A nanobody against a bacterial RelE/StbE family toxin

The surface this nanobody covered had two parts: an exposed strand near the target's amino terminus, and a neighbouring helical face of mixed charged and hydrophobic side chains. The target was a bacterial mRNA interferase toxin of the RelE/StbE family, from a type II toxin-antitoxin system. Every structure and binding effect here was computed, and none was measured.

The target sequence: MEIKFTNKAQKQYANLPHTIQKKVDKQIVFLLQDHRHPSLNAKKYSTATGDLWQARIDKSYRLYFFIENPHYIVVSVINHPK

The starting nanobody: QVQLVETGGGLVQPGGSLRLSCAASGFTLRIIIMGWARQVPGKGLEWVSYINSDGDTYYQDSVKGRFTISRDNAKSTVYLQMNSLKPEDTAVYYCATVYWRPPEFIAKISWGQGTQVTVSS

Predicted starting complex, target first:
């Protein structure tokens, strides 16, 4: 499996504080191993267009992706306030 | 393509030490981490330790204080010093790197061949 960022997700990642980018990088390491890895706290949300997955970056930030073999397609990396 | 060559595995008694080395070639400039995962018999693959480009380290809880990861920047080589080895450390240890593959924004993992570490009386 490989991880591909959409253009939107790339821009979101580039605009993150460096400390948050490092947390995203850590979660990328676990996602490449297994999207069910406990450290991700991944949740699936079924939508009309397919299953959207959410991985936890930290208290505030989330990473959103679809599974389209052989890729995880990261579509968003955003602050998710309560 | 990144190629990873591991050395340093073997058989050791409980309480002993081993040092793993991993040399990388064909290297891309955008490394996220280099380090080791292990395949424990009867269990899945688990991260043991890795080091990022800033020098920040990760250790799984079971190896903290016993294992030390280090990097030789000049040689594109990482080392894992394993001290106070226990039977539960018995596994195949794989060197791994996670990196960004240009020109697209794609993250990829590459694995070494694996080296057996056996801790037994």

Numbering ran sequentially along each chain, without an antibody scheme. Each variant was built on and compared with the best design so far, called the reference.

We begin in CDR3, with Phe105Ile/Ile106Arg. Phe105 had a backbone hydrogen bond to target Phe5 and lay against Phe5, Gln10 and Tyr13, while Ile106 touched target Glu2 and Lys4. The variant was predicted to bind far more weakly. No reliable complex emerged, so there were no new contacts to explain why.

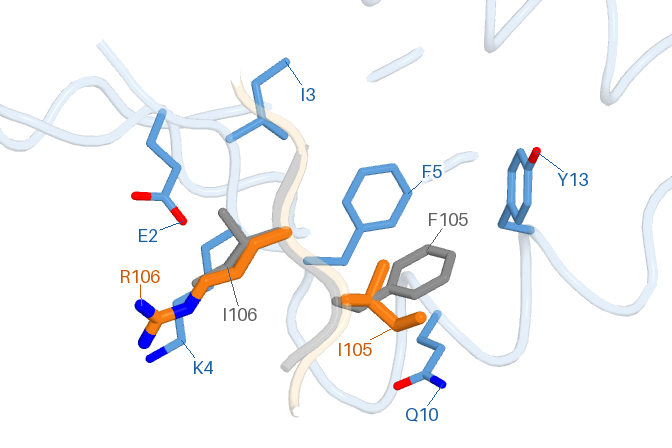
Phe105Ile/Ile106Arg near target Glu2, Lys4, Phe5 and Tyr13, with old side chains gray, new ones orange and target residues blue. Here and below, any dashes link polar atoms that lie close in one sampled model; the description keeps to bonds found in a majority of the models.

Next came Asn52Asp/Lys108Arg. Asn52, in CDR2, only grazed target Lys22, and Lys108, in CDR3, formed a salt bridge with target Glu2. The pair was expected to help, and it became the reference. Asp52 now bridged to target Lys22, and Arg108 kept the Glu2 bridge, although binder Arg101 lost its own. Placing an acid beside a lysine was a plausible reason, but neither change was tested alone.

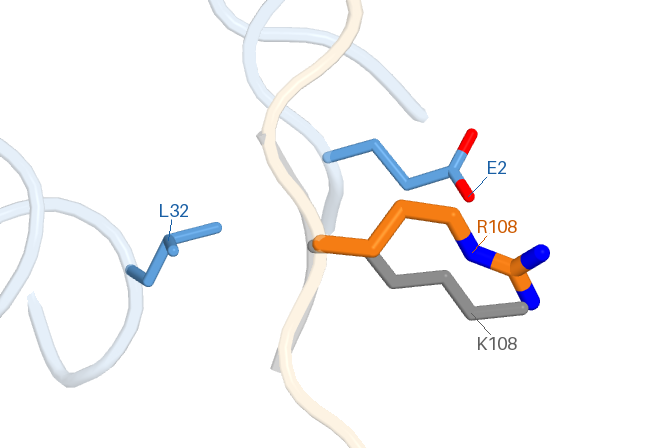
Lys108Arg with target Glu2 and Leu32.

Tyr50Ile/Asp54Tyr/Arg108His altered CDR2 and CDR3 together. Tyr50 rested on target Val29, Asp54 bonded to target His18 and Lys22, and Arg108 paired with target Glu2. This was expected to be a much weaker binder. It could not be placed with confidence, perhaps because charge pairing and an aromatic contact were removed at once.

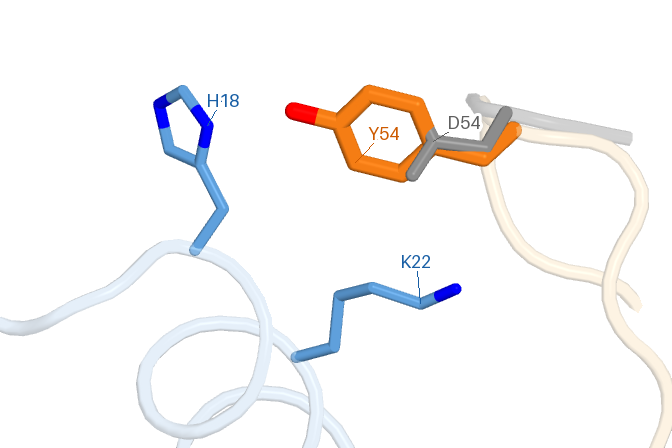
Asp54Tyr with target His18 and Lys22.

Asp54Glu/Ile106Val lengthened the acid facing target His18 and Lys22, and shortened the side chain against target Glu2 and Lys4. Predicted binding was about the same, so the reference stayed. Both new residues kept the old contacts, suggesting some tolerance for length when the chemistry was preserved.

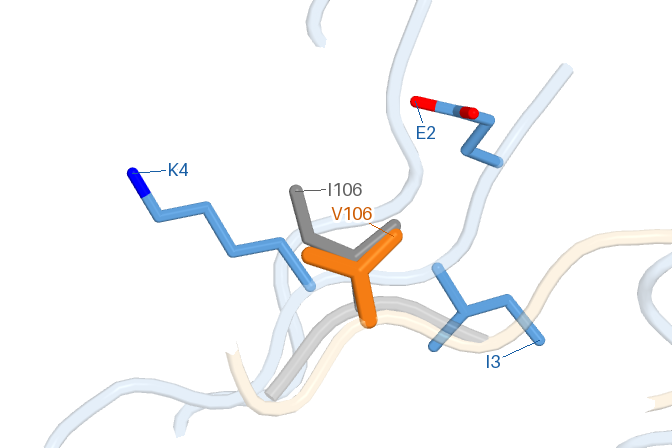
Ile106Val with target Glu2, Ile3 and Lys4.

Asp52Gly/Asp56Leu/Phe105Met replaced CDR2 acids paired with target Lys22, along with the ring against target Phe5 and Gln10. The changes were expected to hurt greatly. Gly52 made no lasting contact and Leu56 merely brushed the lysine, whereas Met105 kept the old contacts and reached target Tyr13. The lost salt bridges were the likelier cause.

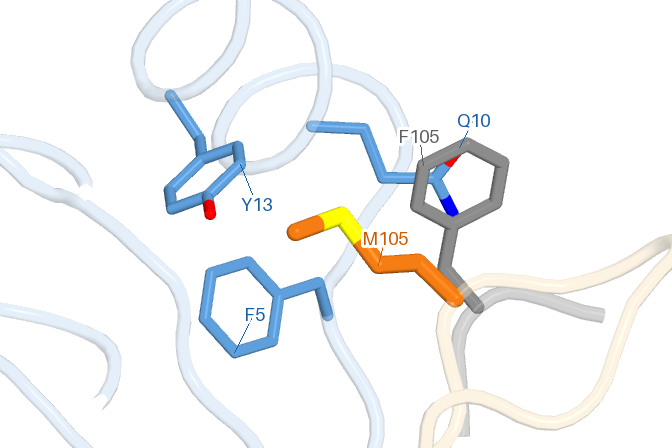
Phe105Met with target Phe5, Gln10 and Tyr13.

In Ile32Val/Asp52Asn/Phe105Trp, the CDR1 isoleucine had touched target Asp25, the aspartate target Lys22, and the phenylalanine target Phe5 and Gln10. Much weaker binding was predicted. Val32 held its contact and Trp105 even added a hydrogen bond to target Gln10, but Asn52 no longer engaged the target. Suspicion again fell on the missing charge.

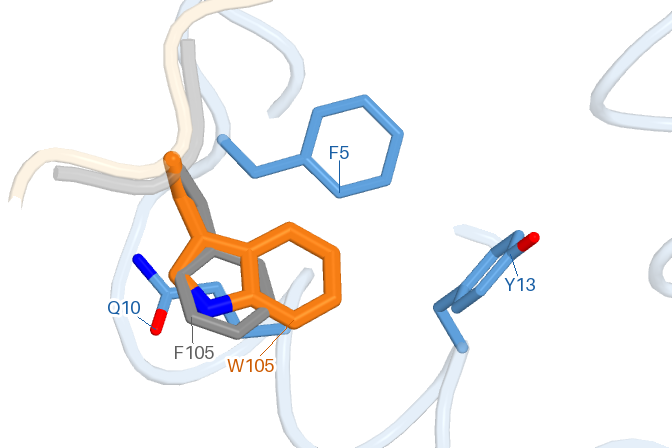
Phe105Trp with target Phe5, Gln10 and Tyr13.

Asp54Glu/Ile106Val/Ala107Ile combined the earlier pair, facing target His18, Lys22, Glu2 and Lys4, with a change to a CDR3 alanine whose backbone bonded to target Ile3. It was predicted to bind more tightly, and all three changes entered the reference. Ile107 kept the backbone bond and reached target Ile28, though binder Val98 and Trp100 lost some packing. Because the other two changes had been neutral together, the gain pointed to Ile107, whose larger side chain probably filled hydrophobic space that alanine could not.

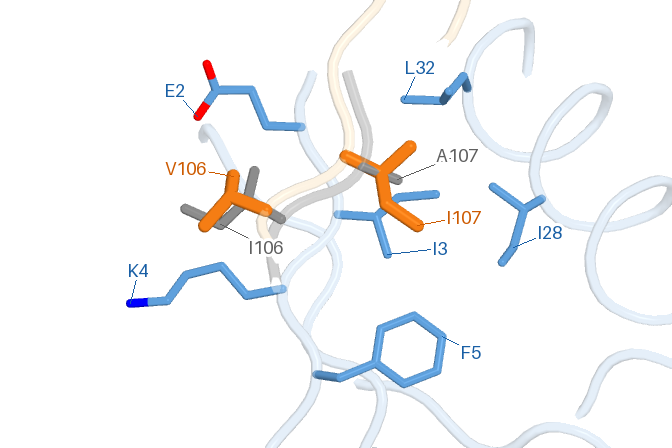
Ile106Val/Ala107Ile with target Glu2, Ile3, Lys4 and Ile28.

Then came Met34Ile/Phe105Asn/Ile109Thr. Met34, in CDR1, had no persistent target contact, Phe105 lay against target Phe5 and Gln10, and Ile109, in CDR3, skimmed target Leu32. The expected effect was roughly neutral, and the changes were not kept. Asn105 preserved the packing and hydrogen bonded to target Asn7 and the Phe5 backbone, while the framework lost its hydrogen bonds to target Gln33. Apparently a ring at binder position 105 was dispensable, at least in this combination.

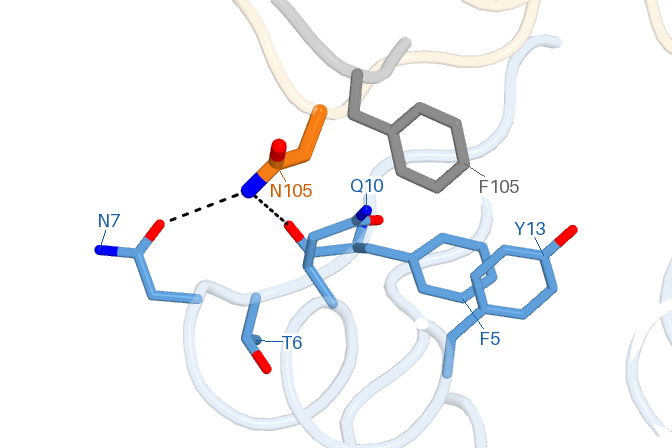
Phe105Asn with target Phe5, Asn7 and Gln10.

Tyr50Glu/Phe105Ile exchanged the ring on target Val29 and the ring on target Phe5 and Gln10. Predicted binding fell sharply, and no dependable arrangement was found. A charge against hydrophobic valine could have been costly, but its effect could not be separated from that of Ile105.

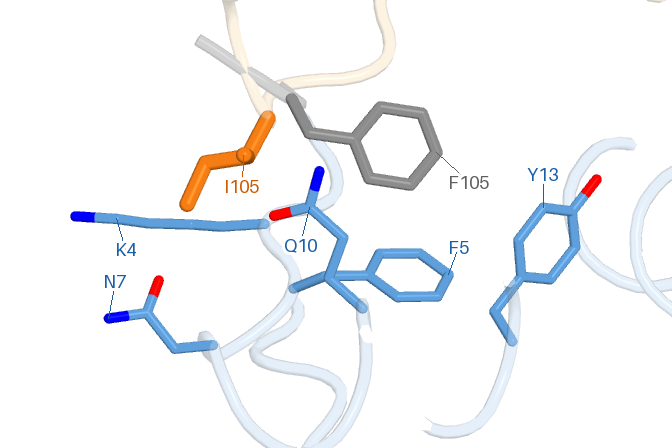
Phe105Ile with target Phe5, Gln10 and Tyr13.

Ile32Val/Ile109Phe changed one isoleucine touching target Asp25 and another at the edge of target Leu32. The result was expected to be a far weaker binder. Val32 still met target Asp25, Phe109 found no stable partner, and framework Trp47 lost contact with target Phe30 and Gln33. The bulky ring may have disturbed the fit, though these contacts explained the size of the drop poorly.

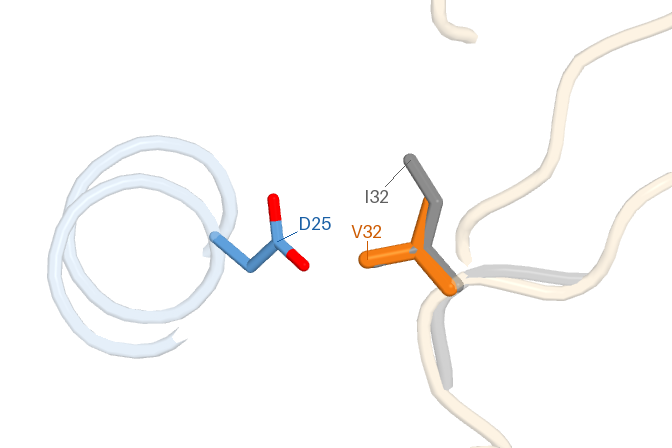
Ile32Val with target Asp25.

With Phe105Asn/Arg108Tyr we return to the CDR3 ring on target Phe5 and Gln10 and the arginine paired with target Glu2. This combination was expected to hurt badly. Asn105 made the same contacts as before, while Tyr108 touched target Glu2 without a salt bridge. Since asparagine had been tolerated earlier, losing the positive charge seemed the better explanation.

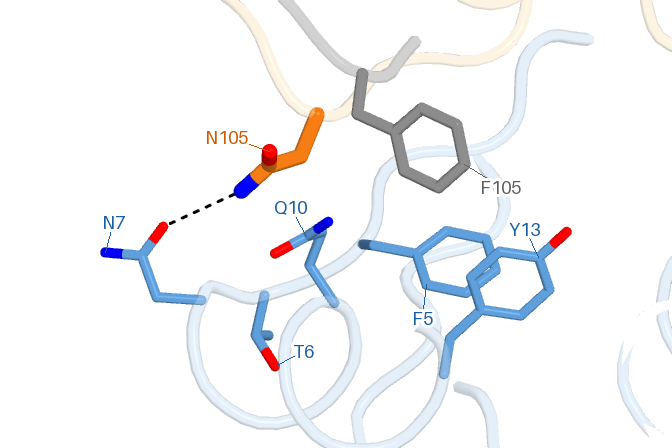
Phe105Asn with target Phe5, Thr6, Asn7 and Gln10.

Ile33Leu/Asp52Asn/Tyr58Leu lay over the helical face. Ile33, in CDR1, touched target Val29, Asp52 paired with target Lys22, and Tyr58, in CDR2, covered target Lys26 and Phe30. The variant was predicted to bind much more weakly. Leu33 added target Asp25, but Asn52 gave up the salt bridge, Leu58 lost target Phe30, and the framework's hydrogen bonds to target Gln33 disappeared. Several of these losses may have contributed.

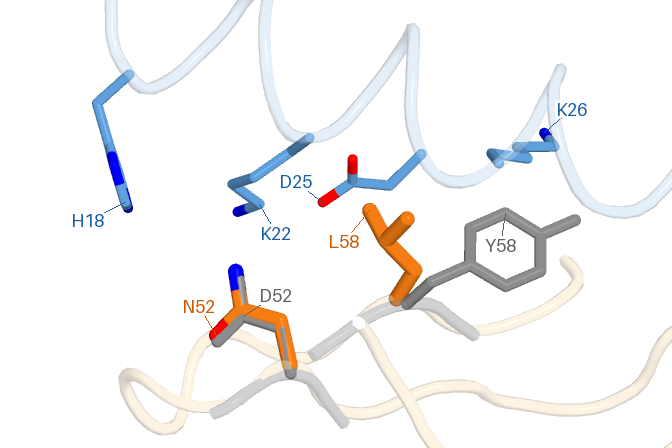
Asp52Asn/Tyr58Leu with target Lys22, Asp25 and Lys26, the old binder overlaid on the new pose.

In Val98Ile/Ile107Thr, both in CDR3, the valine had touched target Leu32, and the isoleucine target Ile28 and the Ile3 backbone. A large loss of affinity was predicted, with no trustworthy complex to inspect. Crowding by Ile98 and a threonine hydroxyl in hydrophobic surroundings were both possible causes.

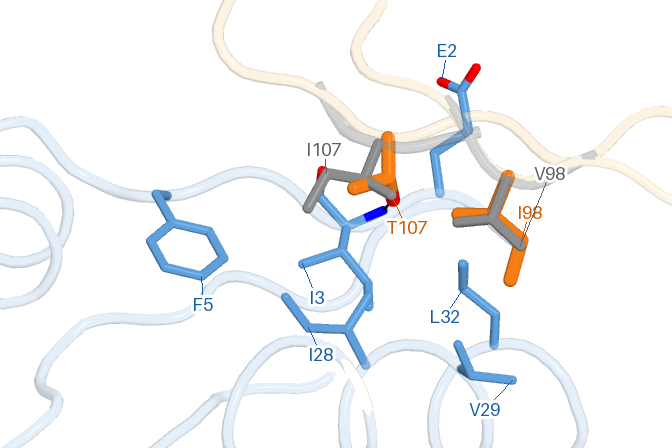
Val98Ile/Ile107Thr with target Ile3, Ile28, Val29 and Leu32.

Tyr50Arg/Arg108Leu replaced the tyrosine on target Val29 and the arginine bridging to target Glu2. It was expected to be a much weaker binder, and its position on the target was unresolved. Chemically, it put a charge by a hydrophobic residue and a hydrophobic residue by a charge, and either could have mattered.

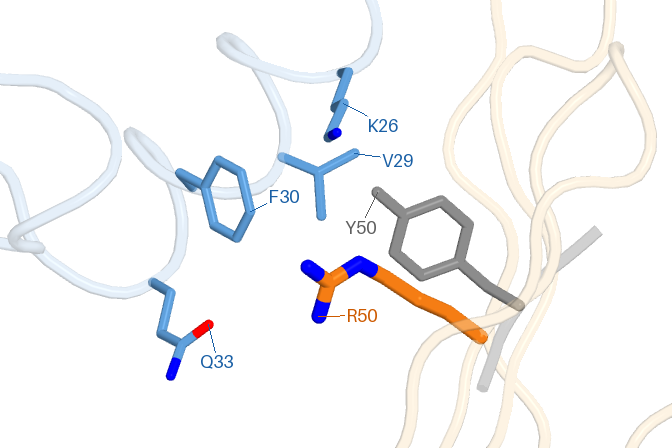
Tyr50Arg with target Lys26, Val29, Phe30 and Gln33.

Ile33Tyr/Phe105Tyr put tyrosines where isoleucine had met target Val29 and phenylalanine had met target Phe5 and Gln10. The prediction was for far weaker binding, and no convincing pose was obtained. Tyr33 may have been too large for its site, but no contacts were available to show it.

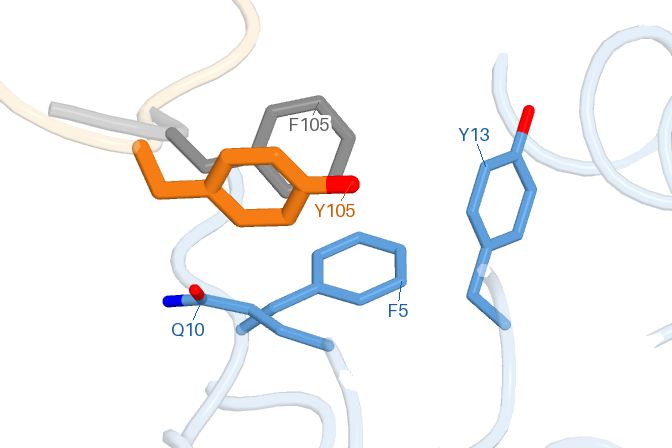
Phe105Tyr with target Phe5, Gln10 and Tyr13.

Phe105Ile/Arg108Glu changed the residue against target Phe5 and Gln10 and reversed the charge facing target Glu2. These changes were expected to hurt severely. Ile105 bonded to the backbone of target Phe5 but no longer packed against that residue, and Glu108 sat close to target Glu2. Repulsion between the acids was a likely contributor.

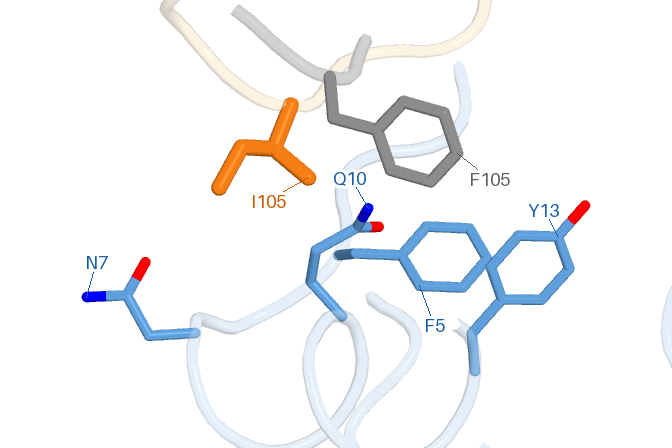
Phe105Ile with target Phe5, Asn7, Gln10 and Tyr13.

Asp52Glu/Arg108Thr altered the salt bridge partners of target Lys22 and Glu2. The variant was predicted to bind far more weakly. Glu52 lay against target Lys26 instead, binder Glu54 also lost its bridge to target Lys22, and Thr108 hydrogen bonded to target Glu2. Binder Arg101 regained its bridge to that glutamate, evidently without making up the difference. The acid's length may therefore have mattered at binder position 52, although Thr108 confounded the comparison.

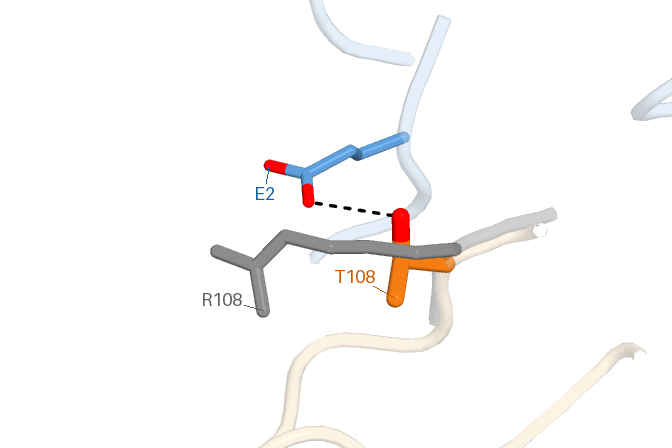
Arg108Thr with target Glu2.

Phe105Ile/Arg108His again replaced the ring on target Phe5 and Gln10 and the partner of target Glu2. It was expected to be a weaker binder, though the drop was smaller than with Phe105Ile/Arg108Glu. Ile105 touched target Phe5, Thr6 and Gln10, and His108 hydrogen bonded to target Glu2. Those two variants differed only at position 108, so histidine probably avoided the repulsion without matching arginine's salt bridge.

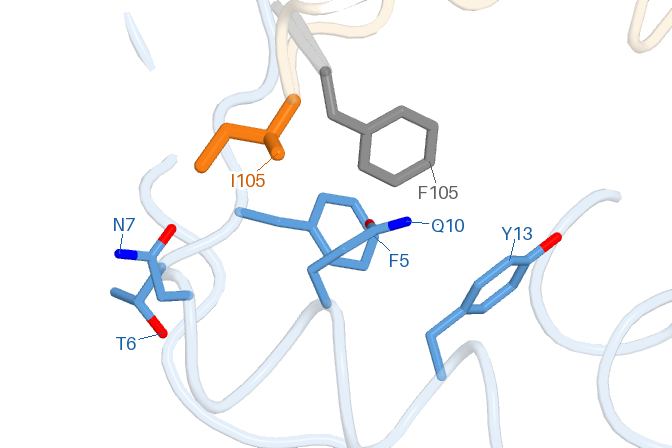
Phe105Ile with target Phe5, Thr6 and Gln10.

Ile33Val/Tyr58Trp shortened the CDR1 side chain on target Val29 and enlarged the CDR2 ring on target Lys26 and Phe30. Tighter binding was predicted, and the variant became the reference. Val33 still touched target Val29, and Trp58 lay against target Phe30 but no longer Lys26. A broader ring may have suited the phenylalanine, or valine may have fitted more easily, but the contacts did not settle which.

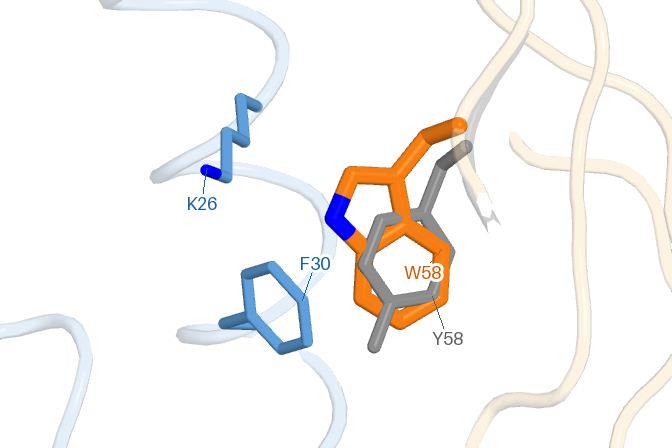
Tyr58Trp with target Lys26 and Phe30.

That variant was the best overall, carrying Ile33Val/Asn52Asp/Asp54Glu/Tyr58Trp/Ile106Val/Ala107Ile/Lys108Arg. It was predicted to bind far more tightly than the starting nanobody, with a confidently modelled interface.

The final sequence: QVQLVETGGGLVQPGGSLRLSCAASGFTLRIIVMGWARQVPGKGLEWVSYIDSEGDTWYQDSVKGRFTISRDNAKSTVYLQMNSLKPEDTAVYYCATVYWRPPEFVIRISWGQGTQVTVSS

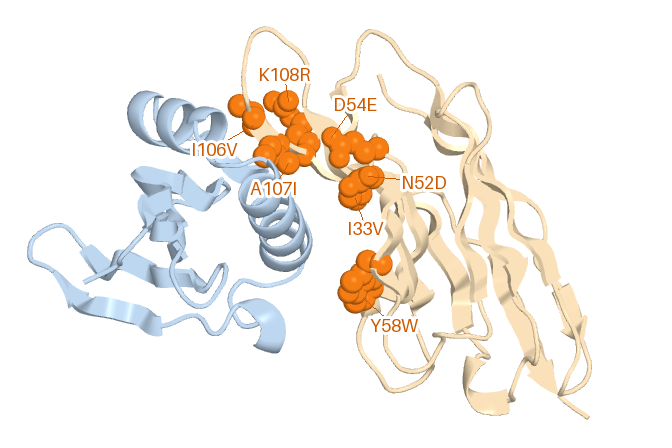
The whole final complex, with the target pale blue, the binder pale orange and side chains that differ from the start as orange spheres.

So what did this target want from a binder? The predictions favored complementary charge in two places. Binder Asp52, Glu54 and Asp56 gathered around target Lys22, with aspartate preferred at 52 and either acid acceptable at 54. Binder Arg108 answered target Glu2, and every variant that removed this positive charge fared worse, although always alongside other changes.

Elsewhere, the predictions favored hydrophobic side chains of suitable size. The best supported was binder Ile107, which bonded to the target strand through its backbone while reaching target Ile28. On the helical face, binder Ile32, Val33 and Val98 supplied compact aliphatic contacts, and binder Trp47, Tyr50 and Trp58 laid aromatic rings over target Val29 and Phe30. Binder Phe105 remained against target Phe5, Gln10 and Tyr13, though asparagine was tolerated there once.

The things to avoid, as far as combined changes could show, were neutralizing the CDR2 acids, putting an acid opposite target Glu2, giving up the ring at binder position 50 or 58, and placing a bulky ring at 33 or a polar side chain at 107.